The starting design was a 63-residue, three-helix minibinder that sat against glutathione S-transferase U3 from Arabidopsis thaliana, mainly through its third helix.

Target sequence: MAEKEEGVKLIGSWASPFSRRVEMALKLKGVPYDYLDEDYLVVKSPLLLQLNPVYKKVPVLVHNGKILPESQLILEYIDQTWTNNPILPQSPYDKAMARFWAKFVDEQVTMIGLRSLVKSEKRIDVAIEEVQELIMLLENQITGKKLFGGETIGFLDMVVGSMIPFCLARAWEGMGIDMIPEEKFPELNRWIKNLKEIEIVRECIPDREKHIEHMMKIVGRIKAV

Starting binder sequence: PSLEELAEEAFDLIESDAPDDEVEEALEAIAAELAASDEDSPETKYYKFVLMFLAYFWYEFMR

This is the structural model for those sequences.
């Protein structure tokens, strides 16, 4: 009891999908925490560099002086430390597959759109198609389910939700592109609606207009632009 | 170097998780070439979007 209820601090960023998913997990567990928002578009704070010298990134969880970086590892730590409202599925196979899809999202889906824009001979329709081919794999995975976690929000909902509809799709929306149209992705769109009905999701996802505005302003941070 | 070549170099550095200063220099090179380009050309408009995505992705996900 005392260790679980002692100081929890989250160093994160309001616009970071990696920070948003950790905050969702803490709220799901009912864990009180202090939140420090990093402005990672300016010089990284001395505190962040001290806490995560290896990767120098948010989020960082500090629990009773123990420092943990890497959002997916932090999610698993939270789930193991506070056992109410389990985040990961119980079966070893389902747990492994949740990790597989989470890795796929964070490593593969995030990069494909950028690669396509750079390397598709100025063909934005090719870039869209390549992104949507990977998103279709997630459409198949959610078909027949209320949430990736089943009846309650789980690990893959937090990872996919923070990254895809509430981050990457918004970046494309800033360019005027609906990356997840209802006609092509009816099951993901149903899932997004189900996510938005969950209070902790509404509390943690960035304000849509502010988030898109933030994304569009990043170019102004580059010298000579 | 052309805008296409500069964008490909920046992407390759981001993809390989190159040091921050190398990525920043590559992004600044794109910005400098765009500043010297015809503001209204389709190519200039396209590579402004490419720079936006490269910068956003790097700052948000990699830096």
């Amino acid at each position: 009891m005392a260790e679980k209820e002692e100081g929890v601090k989250l160093i994160g960023s309001w616009a970071s999908p990696f920070s948003r998913r950790v905050e969702m997990a803490l709220k799901l567990k009912g864990v009180p925490y202090d939140y420090l928002d990093e402005d990672y578009l300016v010089v990284k704070s001395p505190l962040l560099l001290q806490l995560n010298p290896v990767y120098k990134k948010v989020p960082v969880l500090v629990h009773n002086g123990k420092i943990l970086p890497e959002s997916q590892l932090i999610l698993e730590y939270i789930d193991q430390t506070w056992t109410n409202n389990p985040i990961l599925p119980q079966s070893p196979y389902d747990k492994a597959m949740a990790r597989f899809w989470a890795k796929f999202v964070d490593e593969q889906v995030t990069m494909i759109g950028l690669r396509s824009l750079v390397k598709s001979e100025k063909r934005i329709d090719v870039a869209i198609e390549e992104v949507q081919e990977l998103i279709m794999l997630l459409e198949n995975q959610i078909t027949g389910k209320k949430l990736f976690g089943g009846e309650t929000i789980g690990f893959l909902d937090m990872v996919v939700g923070s990254m895809i509809p509430f981050c990457l799709a918004r970046a494309w929306e800033g360019m005027g592109i609906d990356m997840i149209p209802e006609e092509k992705f009816p099951e993901l769109n149903r899932w997004i609606k189900n996510l938005k009905e969950i209070e902790i999701v509404r509390e943690c996802i960035p304000d849509r207009e502010k988030h898109i505005e933030h994304m569009m302003k990043i170019v102004g941070r580059i010298k000579a632009v | 170097p052309s805008l296409e070549e500069l964008a490909e170099e920046a992407f390759d550095l981001i993809e390989s998780d190159a040091p921050d200063d190398e990525v920043e220099e590559a992004l600044e090179a794109i910005a400098a070439e765009l500043a010297a380009s015809d503001e209204d050309s389709p190519e200039t408009k396209y590579y402004k979007f490419v720079l936006m995505f490269l910068a956003y992705f790097w700052y948000e996900f990699m830096r």

The structures and outcomes described here were computed, and none has been verified by measurement.

Helix 3 laid a run of nonpolar side chains against the target's helices. Binder Met52 and Phe53 lay around target Met175, binder Leu54 and Phe57 met target Leu114, and binder Phe61 reached a hydrophobic pocket that included target Pro17, Phe18 and Met163. On the flanks, Phe11 of helix 1 covered target Met111, Leu114 and Val118, while helix 2 touched target Ile222 and Lys223.

The first mutant, Leu54Ile in helix 3, left predicted binding essentially unchanged. Isoleucine kept the contact with target Leu114 and added Val118, while binder Met52 and Ala55 lost their contacts with target Met175 and Ile222, respectively. Either aliphatic shape appeared to suit this nonpolar patch, and the starting design was retained.

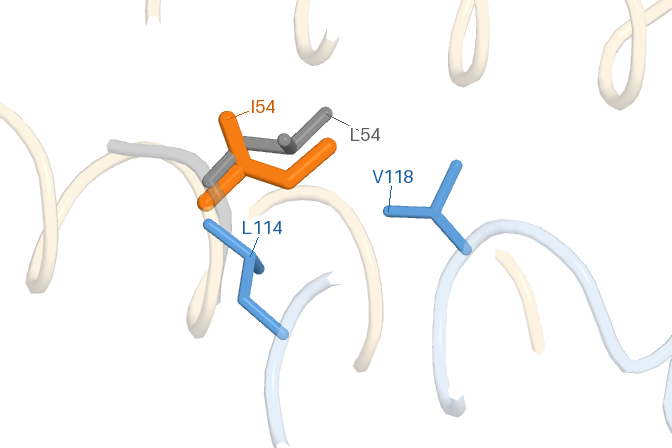
Leu54Ile is shown beside target Leu114 and Val118, with the old side chain in gray, the new one in orange and the target's residues in blue. Only one of the repeated predictions is pictured each time, with dashes for its possible hydrogen bonds; the discussion ignores those that don't recur across predictions.

Tyr47Asp, Glu60Ile and Arg63Gln were together predicted to be neutral. Asp47 replaced aromatic packing against target Lys122 with a salt bridge. Ile60 gave up a hydrogen bond to the backbone of target Ser16 and rested against Ser16 and Tyr40. At the binder's tail, Gln63 hydrogen-bonded to target Lys44 and removed a positive charge from beside it, but lost arginine's bonds to the target backbone. These exchanges may have offset one another, and none was kept.

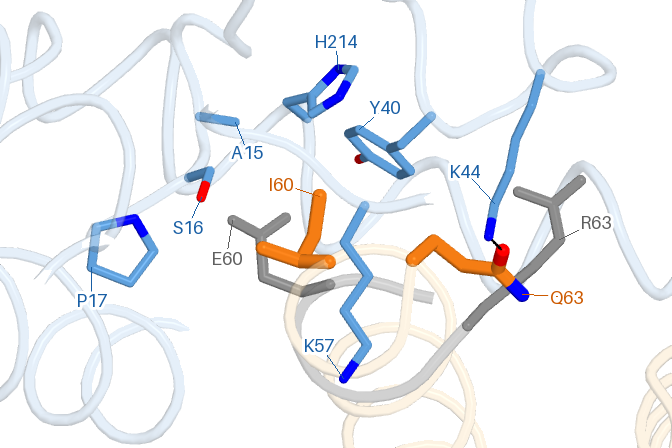
Arg63Gln and Glu60Ile are shown among target residues including Ser16, Pro17, Tyr40 and Lys44.

In helix 2, Ala32Leu was predicted to be tolerated, without benefit. Alanine had made no lasting contact, whereas leucine reached Ala224 and Val225 at the end of the target chain. Covering this peripheral surface seemed to be worth little, and alanine stayed.

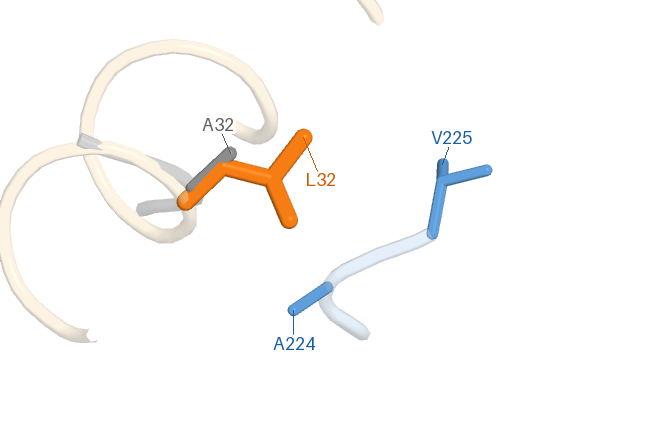
Ala32Leu is shown next to target Ala224 and Val225.

A mutant combining Glu28Asp, Tyr47Leu and Met62Gln probably reduced predicted binding and was set aside. The shorter acid at position 28 touched target Ile222 instead of Lys223, and Leu47 lost tyrosine's contact with target Lys122. Gln62 preserved the hydrogen bond to target Lys57, which came from the binder's backbone. The lost lysine contacts could have mattered, but the three effects were not separated.

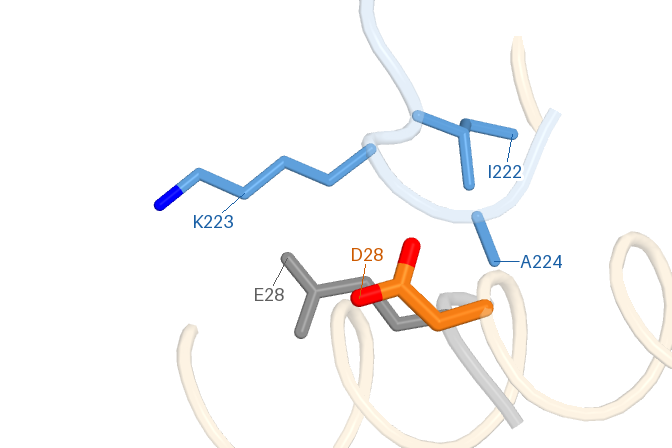
Glu28Asp is shown with target Ile222, Lys223 and Ala224.

Predicted binding was unchanged by Glu60Phe, near the end of helix 3. Glutamate had hydrogen-bonded to the backbone of target Ser16 and touched Pro17; the ring instead lay among target Ala15, Tyr40, His214 and Ile218. Nonpolar packing apparently compensated for the polar bond without surpassing it, so the start remained the best design so far.

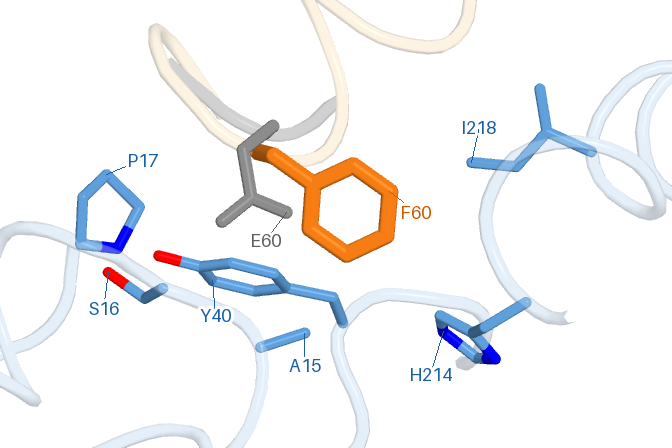
Glu60Phe is shown amid target Ala15, Ser16, Pro17, Tyr40, His214 and Ile218.

Phe53Met, in the middle of helix 3, was expected to enhance affinity and gave the new best design so far. Methionine kept the ring's contacts with target Leu117, Ala171 and Trp172 but not Met175. Elsewhere, binder Tyr59 reached target Arg221, and binder Asp12 lost its salt bridge to target Lys119. The contacts alone did not explain the gain, though a flexible side chain may have fitted this hydrophobic recess with less strain than a rigid ring.

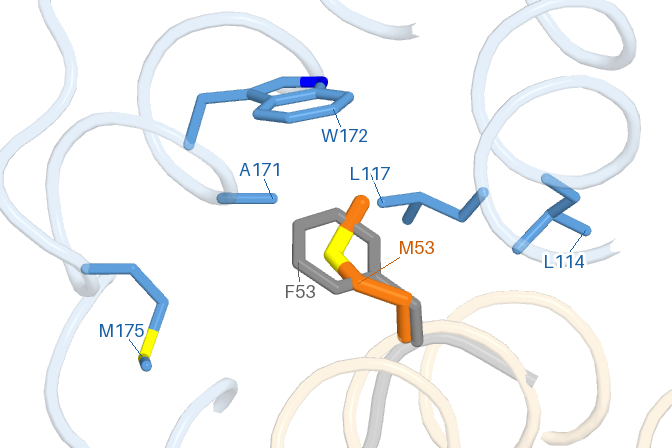
Phe53Met is shown against target Leu114, Leu117, Ala171, Trp172 and Met175.

On that background, the helix 3 mutations Glu43Asp, Phe49Lys and Phe57Val were jointly predicted to be neutral and were not carried forward. Asp43 maintained the salt bridge to target Lys122. Phe49 had by then spread over target Leu117, Ile124, Trp172 and Met175, of which lysine retained only Met175. Val57 still met target Thr110 and Leu114 but no longer Met111. Neither ring therefore appeared essential.

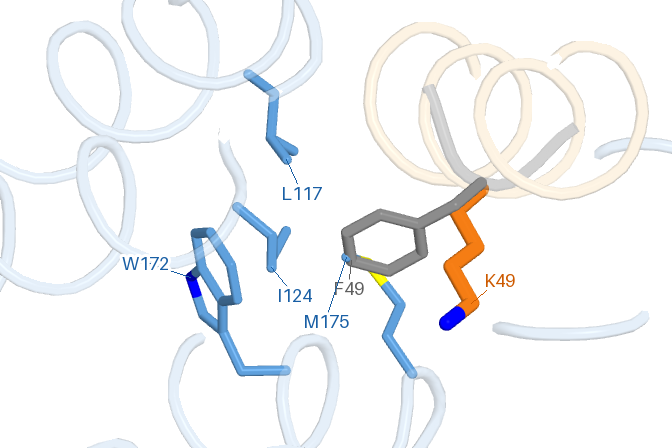
Phe49Lys is shown with target Leu117, Ile124, Trp172 and Met175.

Met52Phe slightly improved predicted binding and joined Phe53Met in the best design so far. Methionine at this helix 3 position had touched target Met175 and Val219; phenylalanine held both and extended to Ala171, Met215 and Met216. The broad ring plausibly filled more of the methionine-rich space between two target helices. Adjacent binder positions thus favored opposite exchanges, suggesting that shape mattered as well as hydrophobicity.

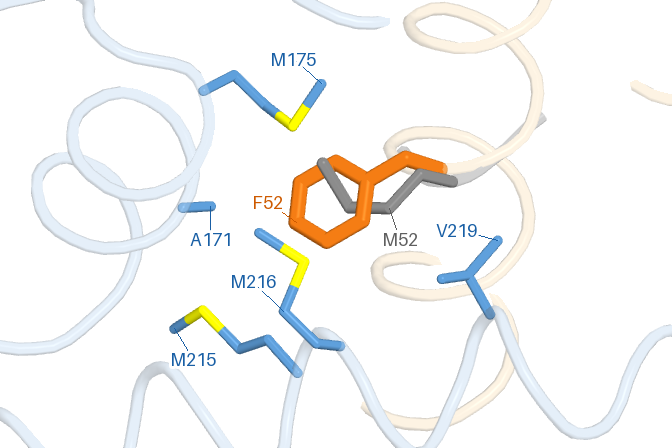
Met52Phe is shown among target Ala171, Met175, Met215, Met216 and Val219.

Combining Glu28Arg, Phe57Ile and Phe61Ile made no appreciable difference to predicted binding. Arg28 settled against target Val225, where glutamate had only grazed the end of the chain. Ile57 kept target Leu114 but lost Thr110. Ile61 stayed in its pocket and picked up target Thr110, while losing Cys167, Leu168 and the backbone hydrogen bond to target Lys57. New salt bridges from binder Asp17 and Asp20 to target Lys57 and Lys44 may have compensated. The mutant was not adopted.

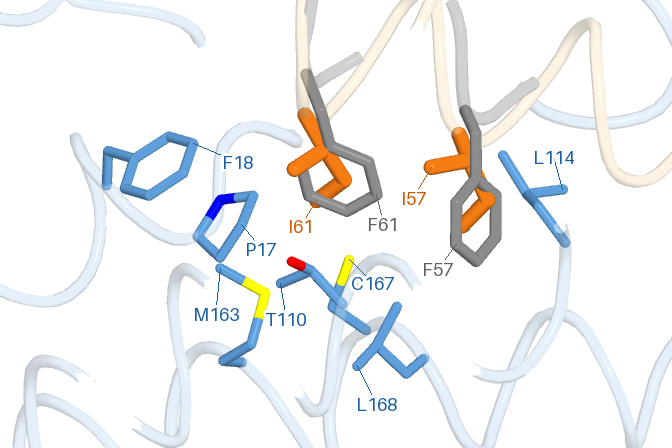
Phe61Ile and Phe57Ile are shown with target residues including Phe18, Thr110, Leu114, Met163 and Leu168.

Glu25Ala, Lys48Asp and Phe57Ile were together predicted to be beneficial, and all three were carried forward. Position 25, in helix 2, had no persistent target contact before or after, and Ile57 again kept target Leu114 while losing Thr110. In helix 3, Asp48 formed a salt bridge to target Lys223, whereas lysine had found no stable partner. Binder Ala31 and Leu51 also came against that target lysine. The charge reversal offered a plausible explanation, although no mutant isolated it.

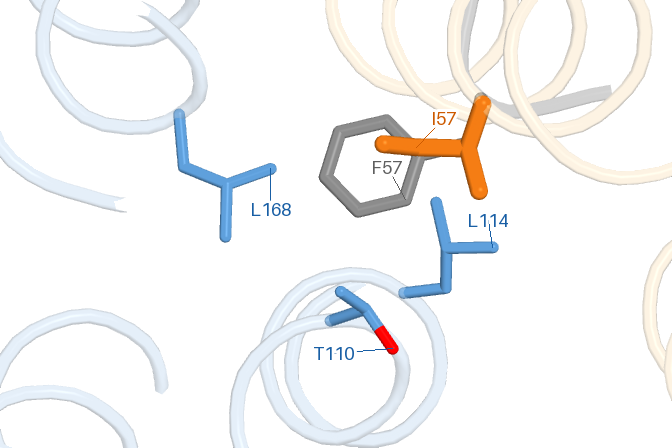
Phe57Ile is shown near target Thr110, Leu114 and Leu168.

Phe52Tyr was expected to leave affinity about where it was. Tyrosine preserved the ring's packing and added a hydrogen bond to the backbone of target Ala171. That bond may only have repaid the cost of taking the hydroxyl out of water, and phenylalanine was retained.

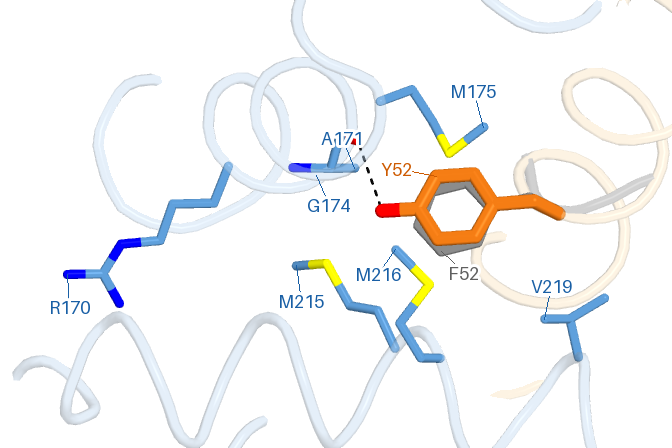
Phe52Tyr is shown with target residues including Ala171, Met175, Met215, Met216 and Val219.

Phe61Tyr was predicted to be deleterious and was not kept. Phenylalanine had contacted target Pro17, Phe18, Thr110, Met163, Cys167 and Leu168. Tyrosine bonded to the backbone of target Asp106 but lost Pro17, Cys167 and Leu168, along with its own backbone's hydrogen bond to target Lys57. Accommodating the hydroxyl seemed to draw the ring away from part of the pocket's nonpolar lining.

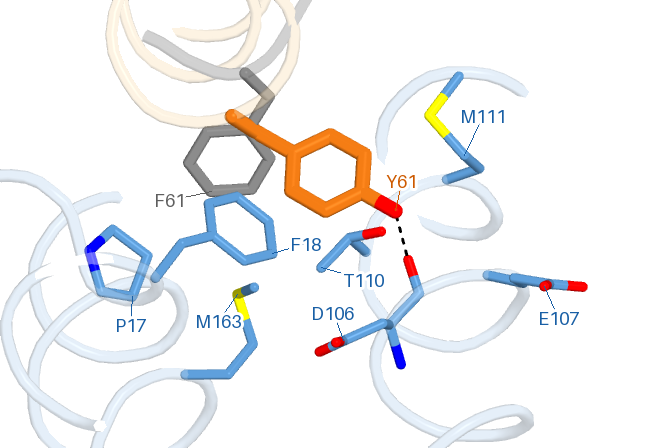
Phe61Tyr is shown among target residues including Pro17, Phe18, Asp106, Thr110 and Met163.

Tried alone, Phe49Lys was predicted to be tolerated but did not displace the best design so far. Lysine kept target Met175 and gave up Leu117, Ile124, Trp172 and Ile177. Meanwhile, binder Val50 reached target Leu117, and binder Met53 gained target Leu114 and Met175. These neighbors may have made up for the missing ring.

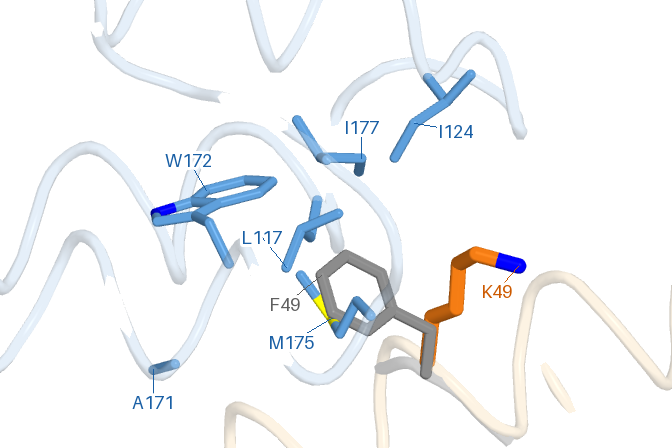
Phe49Lys is shown beside target Leu117, Ile124, Ala171, Trp172, Met175 and Ile177.

With Ser16Ala, Phe49Lys and Phe61Ile together, predicted binding was slightly reduced, and the mutant was dropped. Position 16, in helix 1, had no regular target partner in either form, and Lys49 again held only target Met175. Ile61 retained most of the pocket but lost target Pro17 and the backbone hydrogen bond to target Lys57. Since Phe49Lys alone had been neutral, Ile61 was a reasonable suspect. It had been tolerated in another combination, however, so the cause remained uncertain.

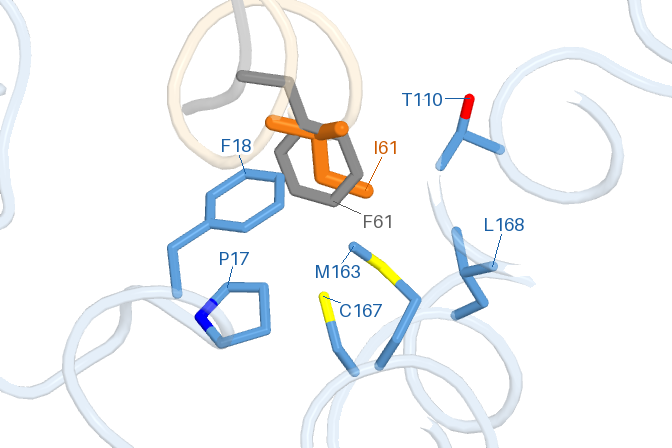
Phe61Ile is shown with target Pro17, Phe18, Thr110, Met163, Cys167 and Leu168.

The best design overall carried Glu25Ala, Lys48Asp, Met52Phe, Phe53Met and Phe57Ile. Its predicted binding was greatly improved over the start, and its interface was modelled with confidence.

Final binder sequence: PSLEELAEEAFDLIESDAPDDEVEAALEAIAAELAASDEDSPETKYYDFVLFMLAYIWYEFMR

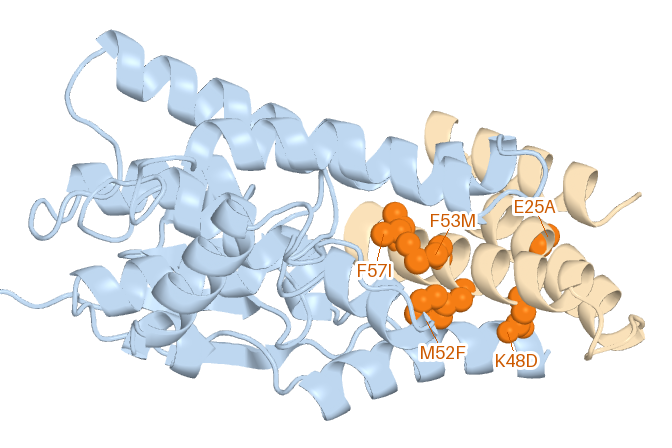
The whole final complex is shown with the target in pale blue, the binder in pale orange and the side chains that differ from the start as orange spheres.

Overall, the predictions favored a hydrophobic helix 3 face carried by binder positions 52, 53 and 61. Position 52 slightly preferred an aromatic ring between target Met175 and Met215, position 53 preferred methionine to phenylalanine beside target Trp172, and position 61 was best left as phenylalanine near target Pro17 and Phe18. Around this core, the favored design paired acids with the target's basic residues: binder Glu15 with Arg115, Glu43 with Lys122, and Asp48 with Lys223, the last supported only alongside Ala25 and Ile57.

Binder positions 32, 49 and 60 accepted quite different side chains, 54 accepted isoleucine, and 57 accepted smaller branched residues. Extra peripheral packing or an added hydrogen bond did not by itself improve predicted binding. The predictions argued against tyrosine at binder position 61 and, more tentatively, against combinations that shrank that residue or gave up side-chain contacts with target Lys122 and Lys223.